The surface this nanobody covers is mostly one face of a helix, where greasy side chains lie beside polar and positively charged ones, plus a neighboring loop and part of another helix. It belongs to a response regulatory domain-containing protein from Flexistipes, and the sequence shown may be just one domain of it. All structures and outcomes here are computed rather than measured, so real binding may differ.

Target sequence: MKILLVDDEKHFKNIFSILSRKYKFQFECAENIKEAIRLIKLHNFDLAVIDYSLPDGNGTELNRFIKLNHPSLKTALSTGYTDMVENTANGDFDYYIRKDRIVLFMEKHLNN

Starting nanobody: EVQLVESGGGLVQAGGSLRLSCVASGITLERLLLAWYRQPPGNERDWVATILDDVTVYADSVKGRFTVSRDNAKNTLYLQMNSLEPEDTATYYCWDFQRNIWGQGTLVTVSS

A model of the two together, with the target as the first chain:
């Protein structure tokens, strides 16, 4: 299982470090859309966990690129402690994750 | 109300040891995703270590010198710091990721 984390917040990258050990997955981190696209072309990811607000655009733009060019890569929108980016009506993400509930998501989808 | 209170900081000579405590009230520490961070004088908070259940991960700069442990009976998270260096001088914080709650911090000063 290999996951791409697309998030510019350092603390969430650190959270993924312990999640990867607990749930036995590998991950790479991109801090913006441009870096995420570069990594997607170099590696085979099973899931991309994408923050809505990124320095060079929003997560829905990256999701559209992925759905068009890499349709087997599943995508999840991650949202912070506020509900500012909970736009489910316009999203084509496979999953929608609140960051404060990431452990529950991992238990449901990555545990045996 | 959930609160985290750090203690155990102080002045120590290089090569020495300290044990920091983070006492939780209003919540049980077991099964929480908790982290230690530190803020050196005039710098940003840096990640030190994270614990989730029985899994712990450490920053490279402290690996082998620092150990995180938990005493569920006392509802307390510990950071055992050995072989302290002047670069370890910082205010140390514990953090509950899921609730985004920080303690007020405890100062560690490591003298040459």
């Amino acid at each position: 299982m290999k996951i791409l984390l697309v998030d510019d917040e350092k603390h969430f990258k650190n959270i993924f470090s312990i999640l990867s050990r607990k749930y036995k997955f590998q991950f790479e981190c991109a801090e913006n859309i441009k870096e995420a696209i570069r990594l997607i072309k170099l590696h085979n990811f099973d899931l991309a966990v994408i923050d809505y607000s990124l320095p060079d655009g929003n997560g829905t733009e990256l999701n559209r690129f992925i759905k068009l060019n890499h349709p087997s890569l599943k995508t999840a929108l991650s949202t912070g402690y506020t509900d500012m980016v909970e736009n489910t009506a316009n999203g084509d993400f496979d999953y929608y994750i609140r960051k404060d509930r990431i452990v529950l998501f991992m238990e449901k989808h990555l545990n045996n | 109300e959930v609160q985290l209170v750090e203690s155990g900081g102080g002045l120590v000579q290089a090569g020495g040891s300290l044990r920091l405590s983070c006492v939780a009230s209003g919540i049980t520490l077991e099964r929480l995703l908790l982290a230690w961070y530190r803020q050196p004088p005039g710098n940003e908070r840096d990640w030190v270590a994270t614990i989730l259940d029985d899994v712990t991960v450490y920053a490279d700069s402290v690996k082998g010198r620092f150990t995180v442990s938990r005493d569920n009976a006392k509802n307390t998270l510990y950071l055992q710091m050995n072989s302290l260096e002047p670069e370890d001088t910082a205010t140390y914080y514990c953090w509950d990721f899921q609730r985004n709650i920080w303690g007020q911090g405890t100062l560690v000063t490591v003298s040459s």

Residues are numbered sequentially along each chain, not by an antibody scheme. At the start, all three of the binder's variable loops meet the target. Leu33 in CDR1 rests on target Ile15, CDR2 covers target Ile18, Arg21 and Lys22, and Phe97 in CDR3 sits among target Phe12, Ile15, Lys99 and Ile102. The binder's framework adds Tyr37 and Trp47, around target His11 and Asn14.

## Design 1: L33I

With L33I on the binder, predicted affinity increases over the starting design. In CDR1, Leu33 touches only target Ile15, while isoleucine reaches Val103 as well. Nearby, binder Arg31 gains a salt bridge to target Glu107 and binder Leu52 meets Val103, although binder Tyr37 loses its hydrogen bond to target Asn14. Leucine and isoleucine are the same size, so the benefit probably comes from shape. This design becomes the current lead.

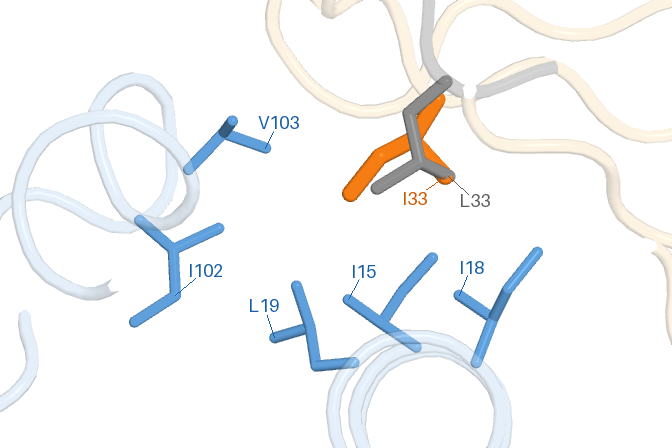
L33I, with the old side chain in gray, the new one in orange, and target Ile15, Ile18, Leu19, Ile102 and Val103 in blue. In every panel, a dashed line is a polar contact in that particular model; a bond that most other predictions lack is treated as absent in the text.

## Design 2: L32S, I33L, R99S

For the binder carrying L32S, I33L and R99S, modelled association is disfavored relative to the current lead. Binder positions 32 and 99 have no lasting contact with the target before or after. Back as leucine, position 33 trades target Val103 for Ile18. That fits the preference seen in design 1, but the serines may share the blame.

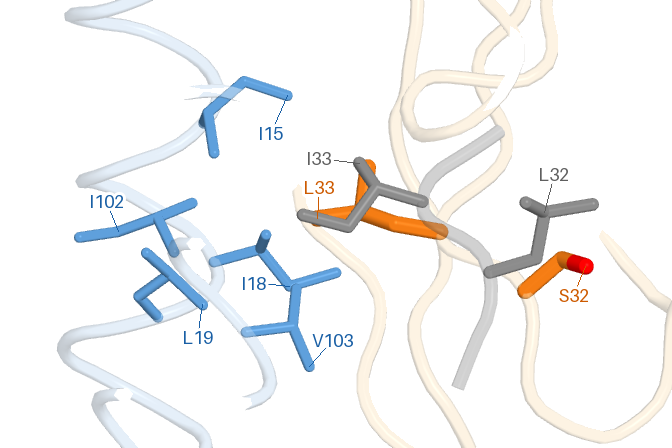
I33L and L32S, with target Ile15, Ile18 and Val103.

## Design 3: V55T

The predicted binding outcome for V55T is a wash. In CDR2, Val55 lies against target Ile18, Arg21 and Lys22, and threonine does the same. Swapping a methyl for a hydroxyl preserves the branched shape, which seems to be enough beside these partly charged neighbors. The current lead keeps valine.

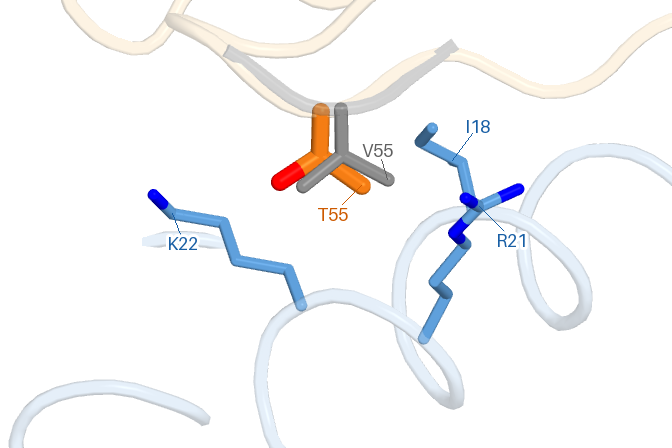
V55T beside target Ile18, Arg21 and Lys22.

## Design 4: T50W

The grip of the T50W variant is predicted to loosen. The small Thr50 in CDR2 sits on target Ile18, whereas tryptophan leaves it and lies across His11, Asn14 and Ile15. Other binder residues already cover that stretch, so the large ring may crowd them. Touching more of the target need not mean fitting it better.

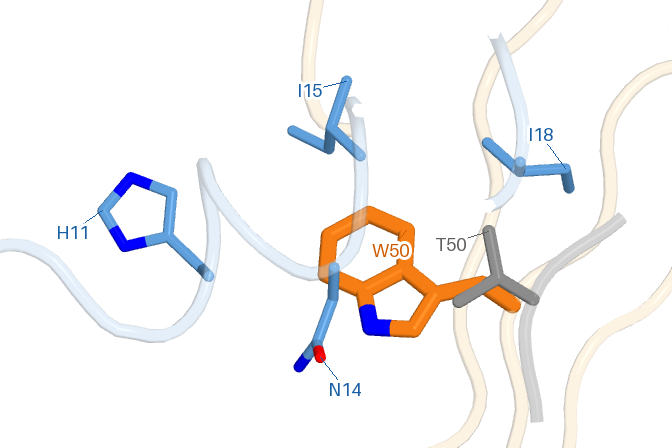
T50W with target His11, Asn14, Ile15 and Ile18.

## Design 5: V57R

With V57R, computed affinity matches the current lead. Arginine keeps this CDR2 position's contacts with target Ile18 and Arg21 and adds a hydrogen bond to Ser17. It also brings a positive charge close to the positive Arg21, and the repulsion plausibly cancels what the new bond offers. The change is not kept.

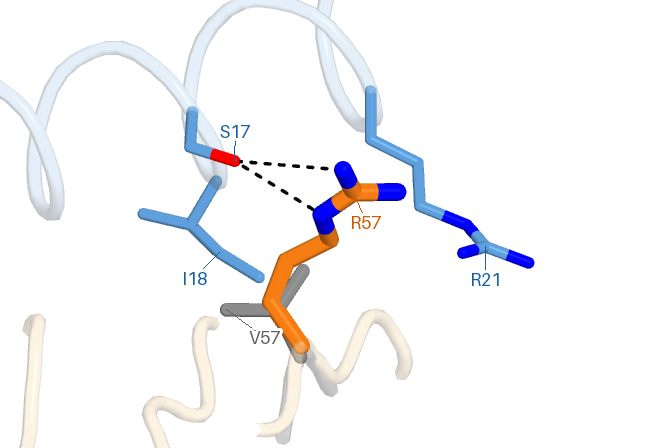
V57R near target Ser17, Ile18 and Arg21.

## Design 6: I51V

For the I51V binder, predicted association is on par with the current lead. Both isoleucine and valine only graze target Ile18 from this spot in CDR2, so trimming a carbon probably alters little at the interface. Ile51 stays.

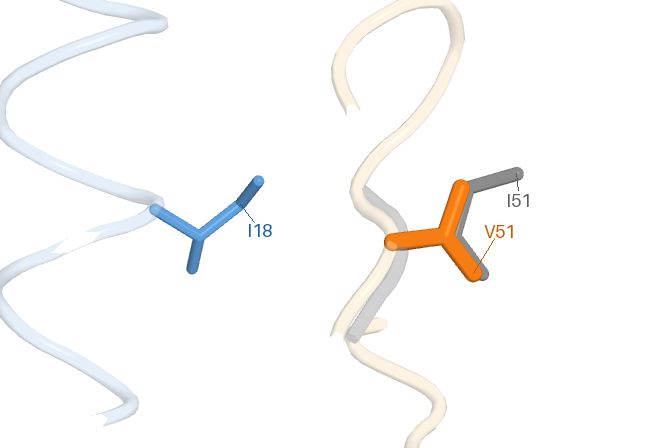
I51V and target Ile18.

## Design 7: D53L, V57A, F97H

The expected binding outcome for D53L, V57A and F97H is a large loss. In the current lead, binder Asp53 pairs with target Lys22, binder Val57 covers target Ile18 and Arg21, and binder Phe97 nestles against target Phe12, Ile15 and Lys99. The changes remove a charge, shrink a side chain and make a ring more polar. The variant cannot be placed reliably on the target, so its contacts cannot tell us which matters most.

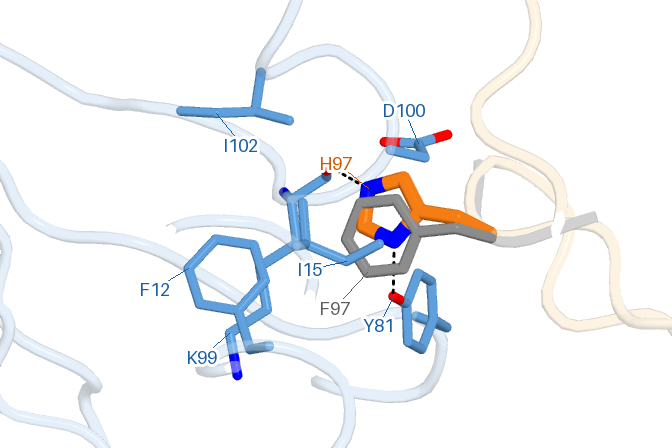
F97H with target Phe12, Ile15, Tyr81 and Lys99.

## Design 8: R31F, I33V, D54Y

With R31F, I33V and D54Y, the modelled grip loosens sharply. Aromatic rings replace the charges that link binder Arg31 to target Glu107 and binder Asp54 to target Lys22. Valine also shortens the side chain that spans target Ile15 and Val103. Any of these could contribute, and no dependable arrangement of the complex emerges.

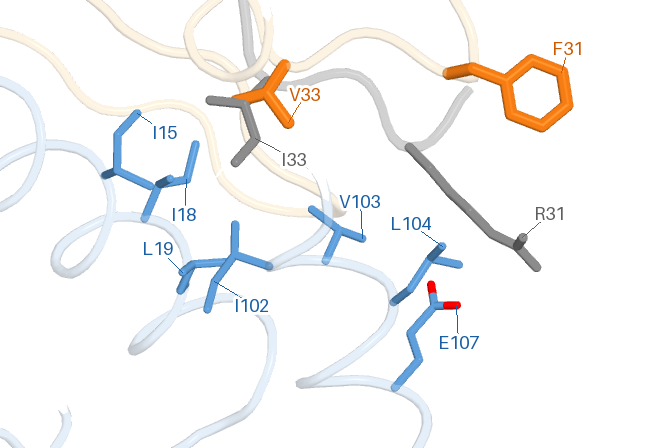
I33V and R31F laid onto the earlier design's pose, near target Ile15, Val103 and Glu107.

## Design 9: L52T, V55G, F97Y

With L52T, V55G and F97Y, predicted affinity falls far below the current lead. Binder Leu52 and Val55 together cover target Ile18, Arg21, Lys22 and Val103, and the replacements offer much less nonpolar surface. Tyrosine adds a hydroxyl to the ring that sits by target Phe12 and Ile15. How this variant docks is uncertain, so these remain possible causes.

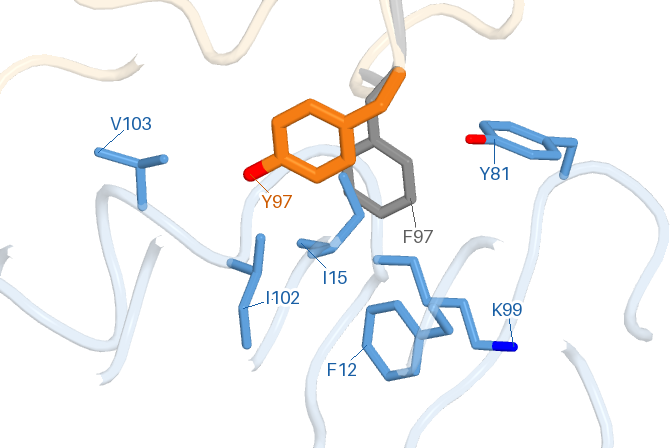
F97Y laid onto the earlier design's pose, among target Phe12, Ile15, Lys99 and Ile102.

## Design 10: V57D

For the binder carrying V57D, computed association is favored over the current lead. Aspartate gives up valine's contact with target Ile18 but stays against Arg21, forming a salt bridge to it and a hydrogen bond to Ser17. Elsewhere, binder Tyr37 regains its bond to target Asn14, and binder Ile33 and Trp95 reach target Leu19 and Ile15, respectively.

Arginine at this position also bonds to Ser17 without any net benefit, which points to the complementary charge as the likely difference. V57D joins L33I in the current lead.

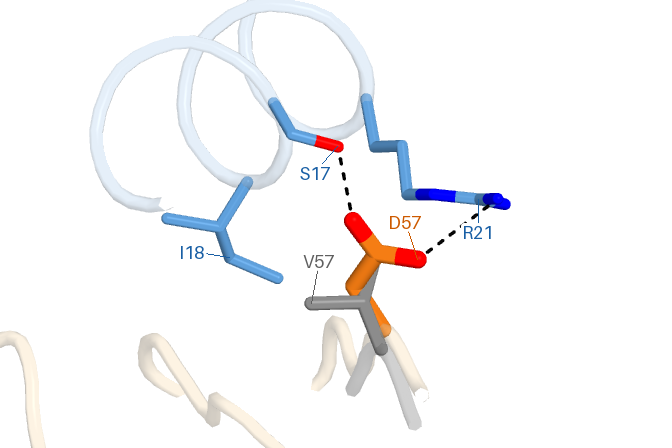
V57D beside target Ser17, Ile18 and Arg21.

## Design 11: L52I

Against the current lead, the predicted binding outcome for L52I is a loss. Isoleucine keeps leucine's contacts with target Lys22 and Val103 and adds Ile18. However, binder Val55 comes off Ile18, and binder Asp54 loses its salt bridge to Lys22. Branching closer to the backbone may unsettle CDR2, even though the same swap helps at position 33.

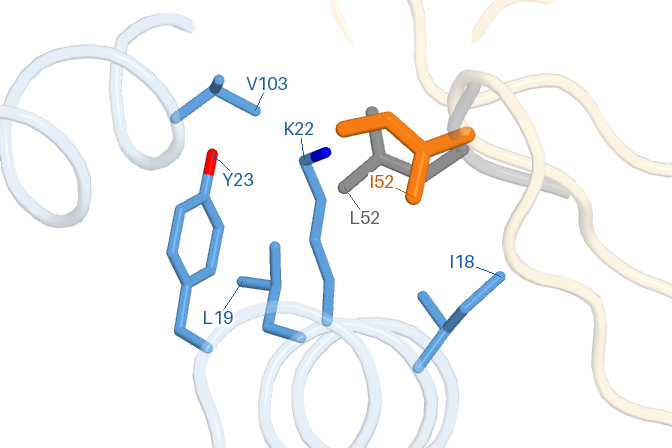
L52I with target Ile18, Lys22 and Val103.

## Design 12: V55T

Tried again with Asp57 in place, V55T neither tightens nor loosens the predicted grip. Threonine once more preserves valine's contacts with target Ile18, Arg21 and Lys22. The salt bridge from binder Asp54 to Lys22 disappears at no evident cost, so its loss alone is unlikely to explain design 11. The current lead is unchanged.

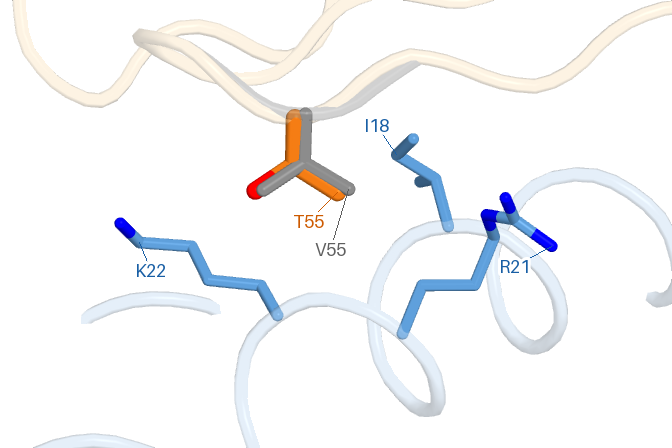
V55T against target Ile18, Arg21 and Lys22.

## Design 13: T50N

With T50N, expected affinity is level with the current lead. Unlike tryptophan, asparagine stays on target Ile18, and it adds a hydrogen bond to the backbone of target Asn14. Meanwhile binder Tyr37 loses its own bond to Asn14, so this may be an even trade. Thr50 remains.

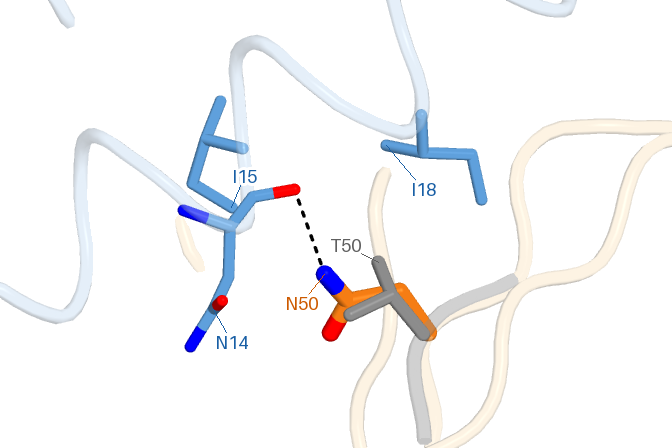
T50N near target Asn14, Ile15 and Ile18.

## Design 14: F97V

For the F97V binder, modelled association is strongly disfavored. In CDR3, Phe97 fits among target Phe12, Ile15, Lys99 and Ile102 and makes a backbone hydrogen bond to Tyr81. Valine retains only Ile15. This single change isolates the position, and suggests that being hydrophobic is not enough: the side chain must also span the space between the two target helices.

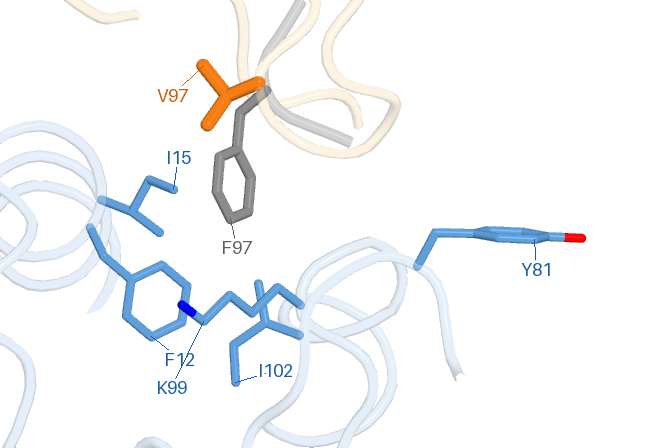
F97V among target Phe12, Ile15, Tyr81, Lys99 and Ile102.

## Design 15: I33V, L52D, F97Y

The computed binding outcome for I33V, L52D and F97Y is a heavy loss. All three alter nonpolar contacts. Binder position 33 shrinks beside target Ile15, Leu19 and Val103, and the ring at binder position 97 gains a hydroxyl. Binder Asp52 might seem a partner for target Lys22, but it replaces a leucine that also touches the greasy Val103. Without a trustworthy model of the complex, the cause stays open.

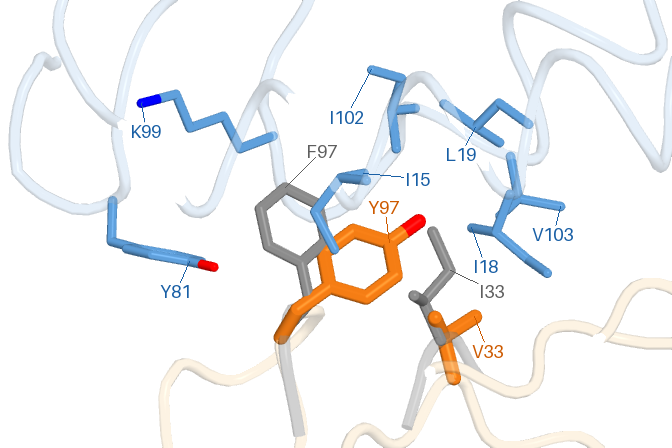
F97Y and I33V laid onto the earlier design's pose, with target Ile15, Leu19, Ile102 and Val103.

## Design 16: R31G, I33L, V55T

With R31G, I33L and V55T, the predicted grip holds about steady. Glycine drops binder Arg31's contact with target Val103 and its salt bridge to Glu107. Binder Leu33 keeps target Ile15 and Val103 while swapping Leu19 for Ile18, and Thr55 sits as valine does. The Glu107 pairing appears dispensable in this combination, but the current lead stands.

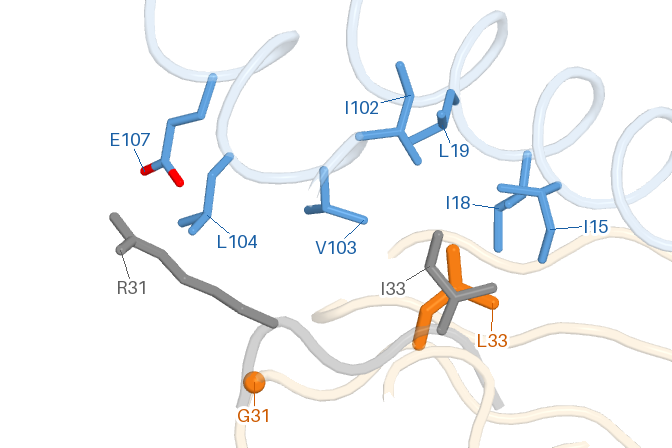
I33L and R31G with target Ile15, Ile18, Val103 and Glu107.

## Design 17: R31S, I33R, W95V

With R31S, I33R and W95V, predicted affinity drops steeply. Binder Ile33 faces target Ile15, Leu19 and Val103, an unwelcoming place for arginine's charge. Valine removes the broad ring that binder Trp95 lays on target His11 and Ile15, and serine cannot form the salt bridge to Glu107. The first two look the likelier causes, but the variant's placement is unreliable and neither is tested alone.

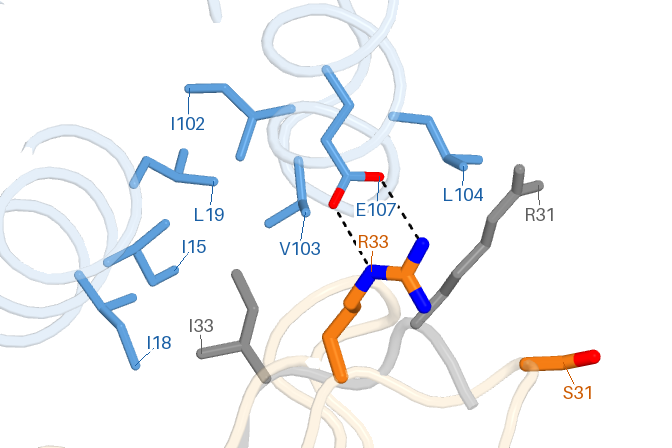
I33R and R31S near target Ile15, Leu19, Val103 and Glu107.

## Design 18: R31G, V55T, R99N

For the binder carrying R31G, V55T and R99N, expected association is favored over the current lead. Binder Gly31 lets go of target Val103 and Glu107, Asn99 loses arginine's faint touch on target Tyr81, and Thr55 keeps valine's neighbors. The contacts do not explain the gain.

Shedding two arginines might suit a target surface rich in positive charge. Still, design 16 differs from this one at both 33 and 99, so no single change can take the credit. All three are carried forward.

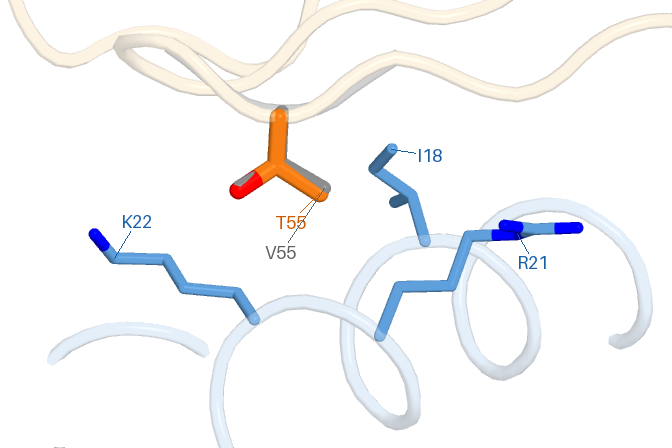
V55T with target Ile18, Arg21 and Lys22.

## Design 19: F97P

The predicted binding outcome for F97P is a large loss. Like valine, proline holds on to target Ile15 but loses Phe12, Lys99 and Ile102, and binder Ile33 also shifts off Ile15. Proline may constrain CDR3, though the missing aromatic ring would account for both results. Phe97 stays.

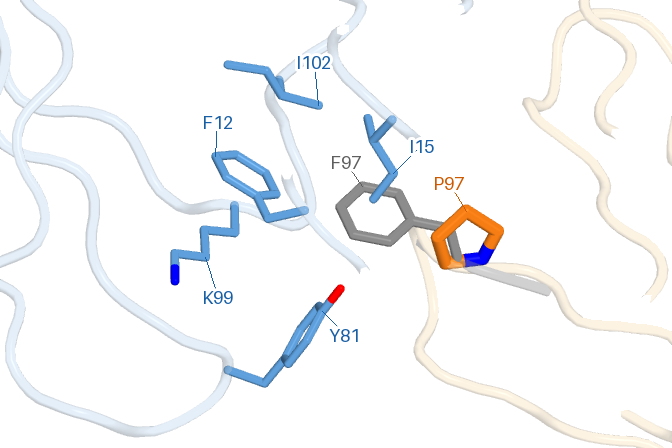
F97P among target Phe12, Ile15, Lys99 and Ile102.

## What this target wants

The best design overall is design 18, which carries R31G, L33I, V55T, V57D and R99N. It is predicted to bind far better than the starting nanobody, and its interface is modelled with confidence.

Final nanobody: EVQLVESGGGLVQAGGSLRLSCVASGITLEGLILAWYRQPPGNERDWVATILDDTTDYADSVKGRFTVSRDNAKNTLYLQMNSLEPEDTATYYCWDFQNNIWGQGTLVTVSS

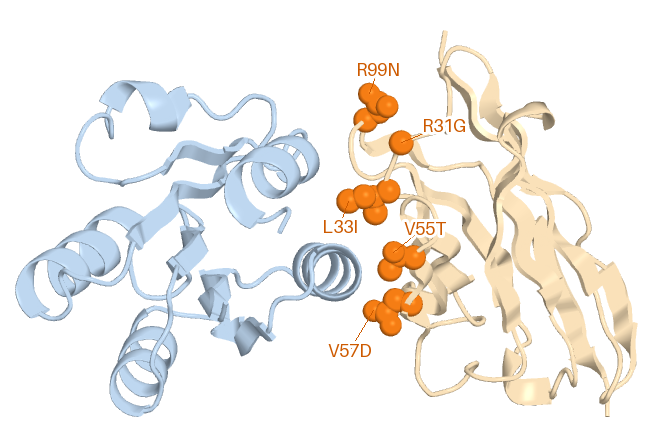
The whole final complex, with the target in pale blue, the binder in pale orange, and side chains that differ from the start as orange spheres.

The predictions favor a closely fitted hydrophobic center. Binder position 97 wants phenylalanine to reach target Phe12, Ile15, Lys99 and Ile102. Valine and proline fare very badly there, as do histidine and tyrosine, though those two appear only alongside other changes. Isoleucine is preferred at binder position 33, across target Ile15 and Val103, while leucine beats isoleucine at 52. Binder Tyr37, Trp47 and Trp95 cover target His11 and Asn14, but their individual worth is untested.

Around that center, the predictions favor negative charge facing the target's basic residues. Aspartate at binder position 57, meeting target Ser17 and Arg21, is the clearest case, and the final design also retains binder Asp53 against target Lys22. Binder position 55 accepts valine or threonine, position 50 accepts threonine or asparagine, and the arginines at 31 and 99 are not needed. The things to avoid are a bulky ring at 50, a small side chain at 97 and, on the weaker evidence of combined changes, charges in place of the nonpolar side chains at 33 and 52.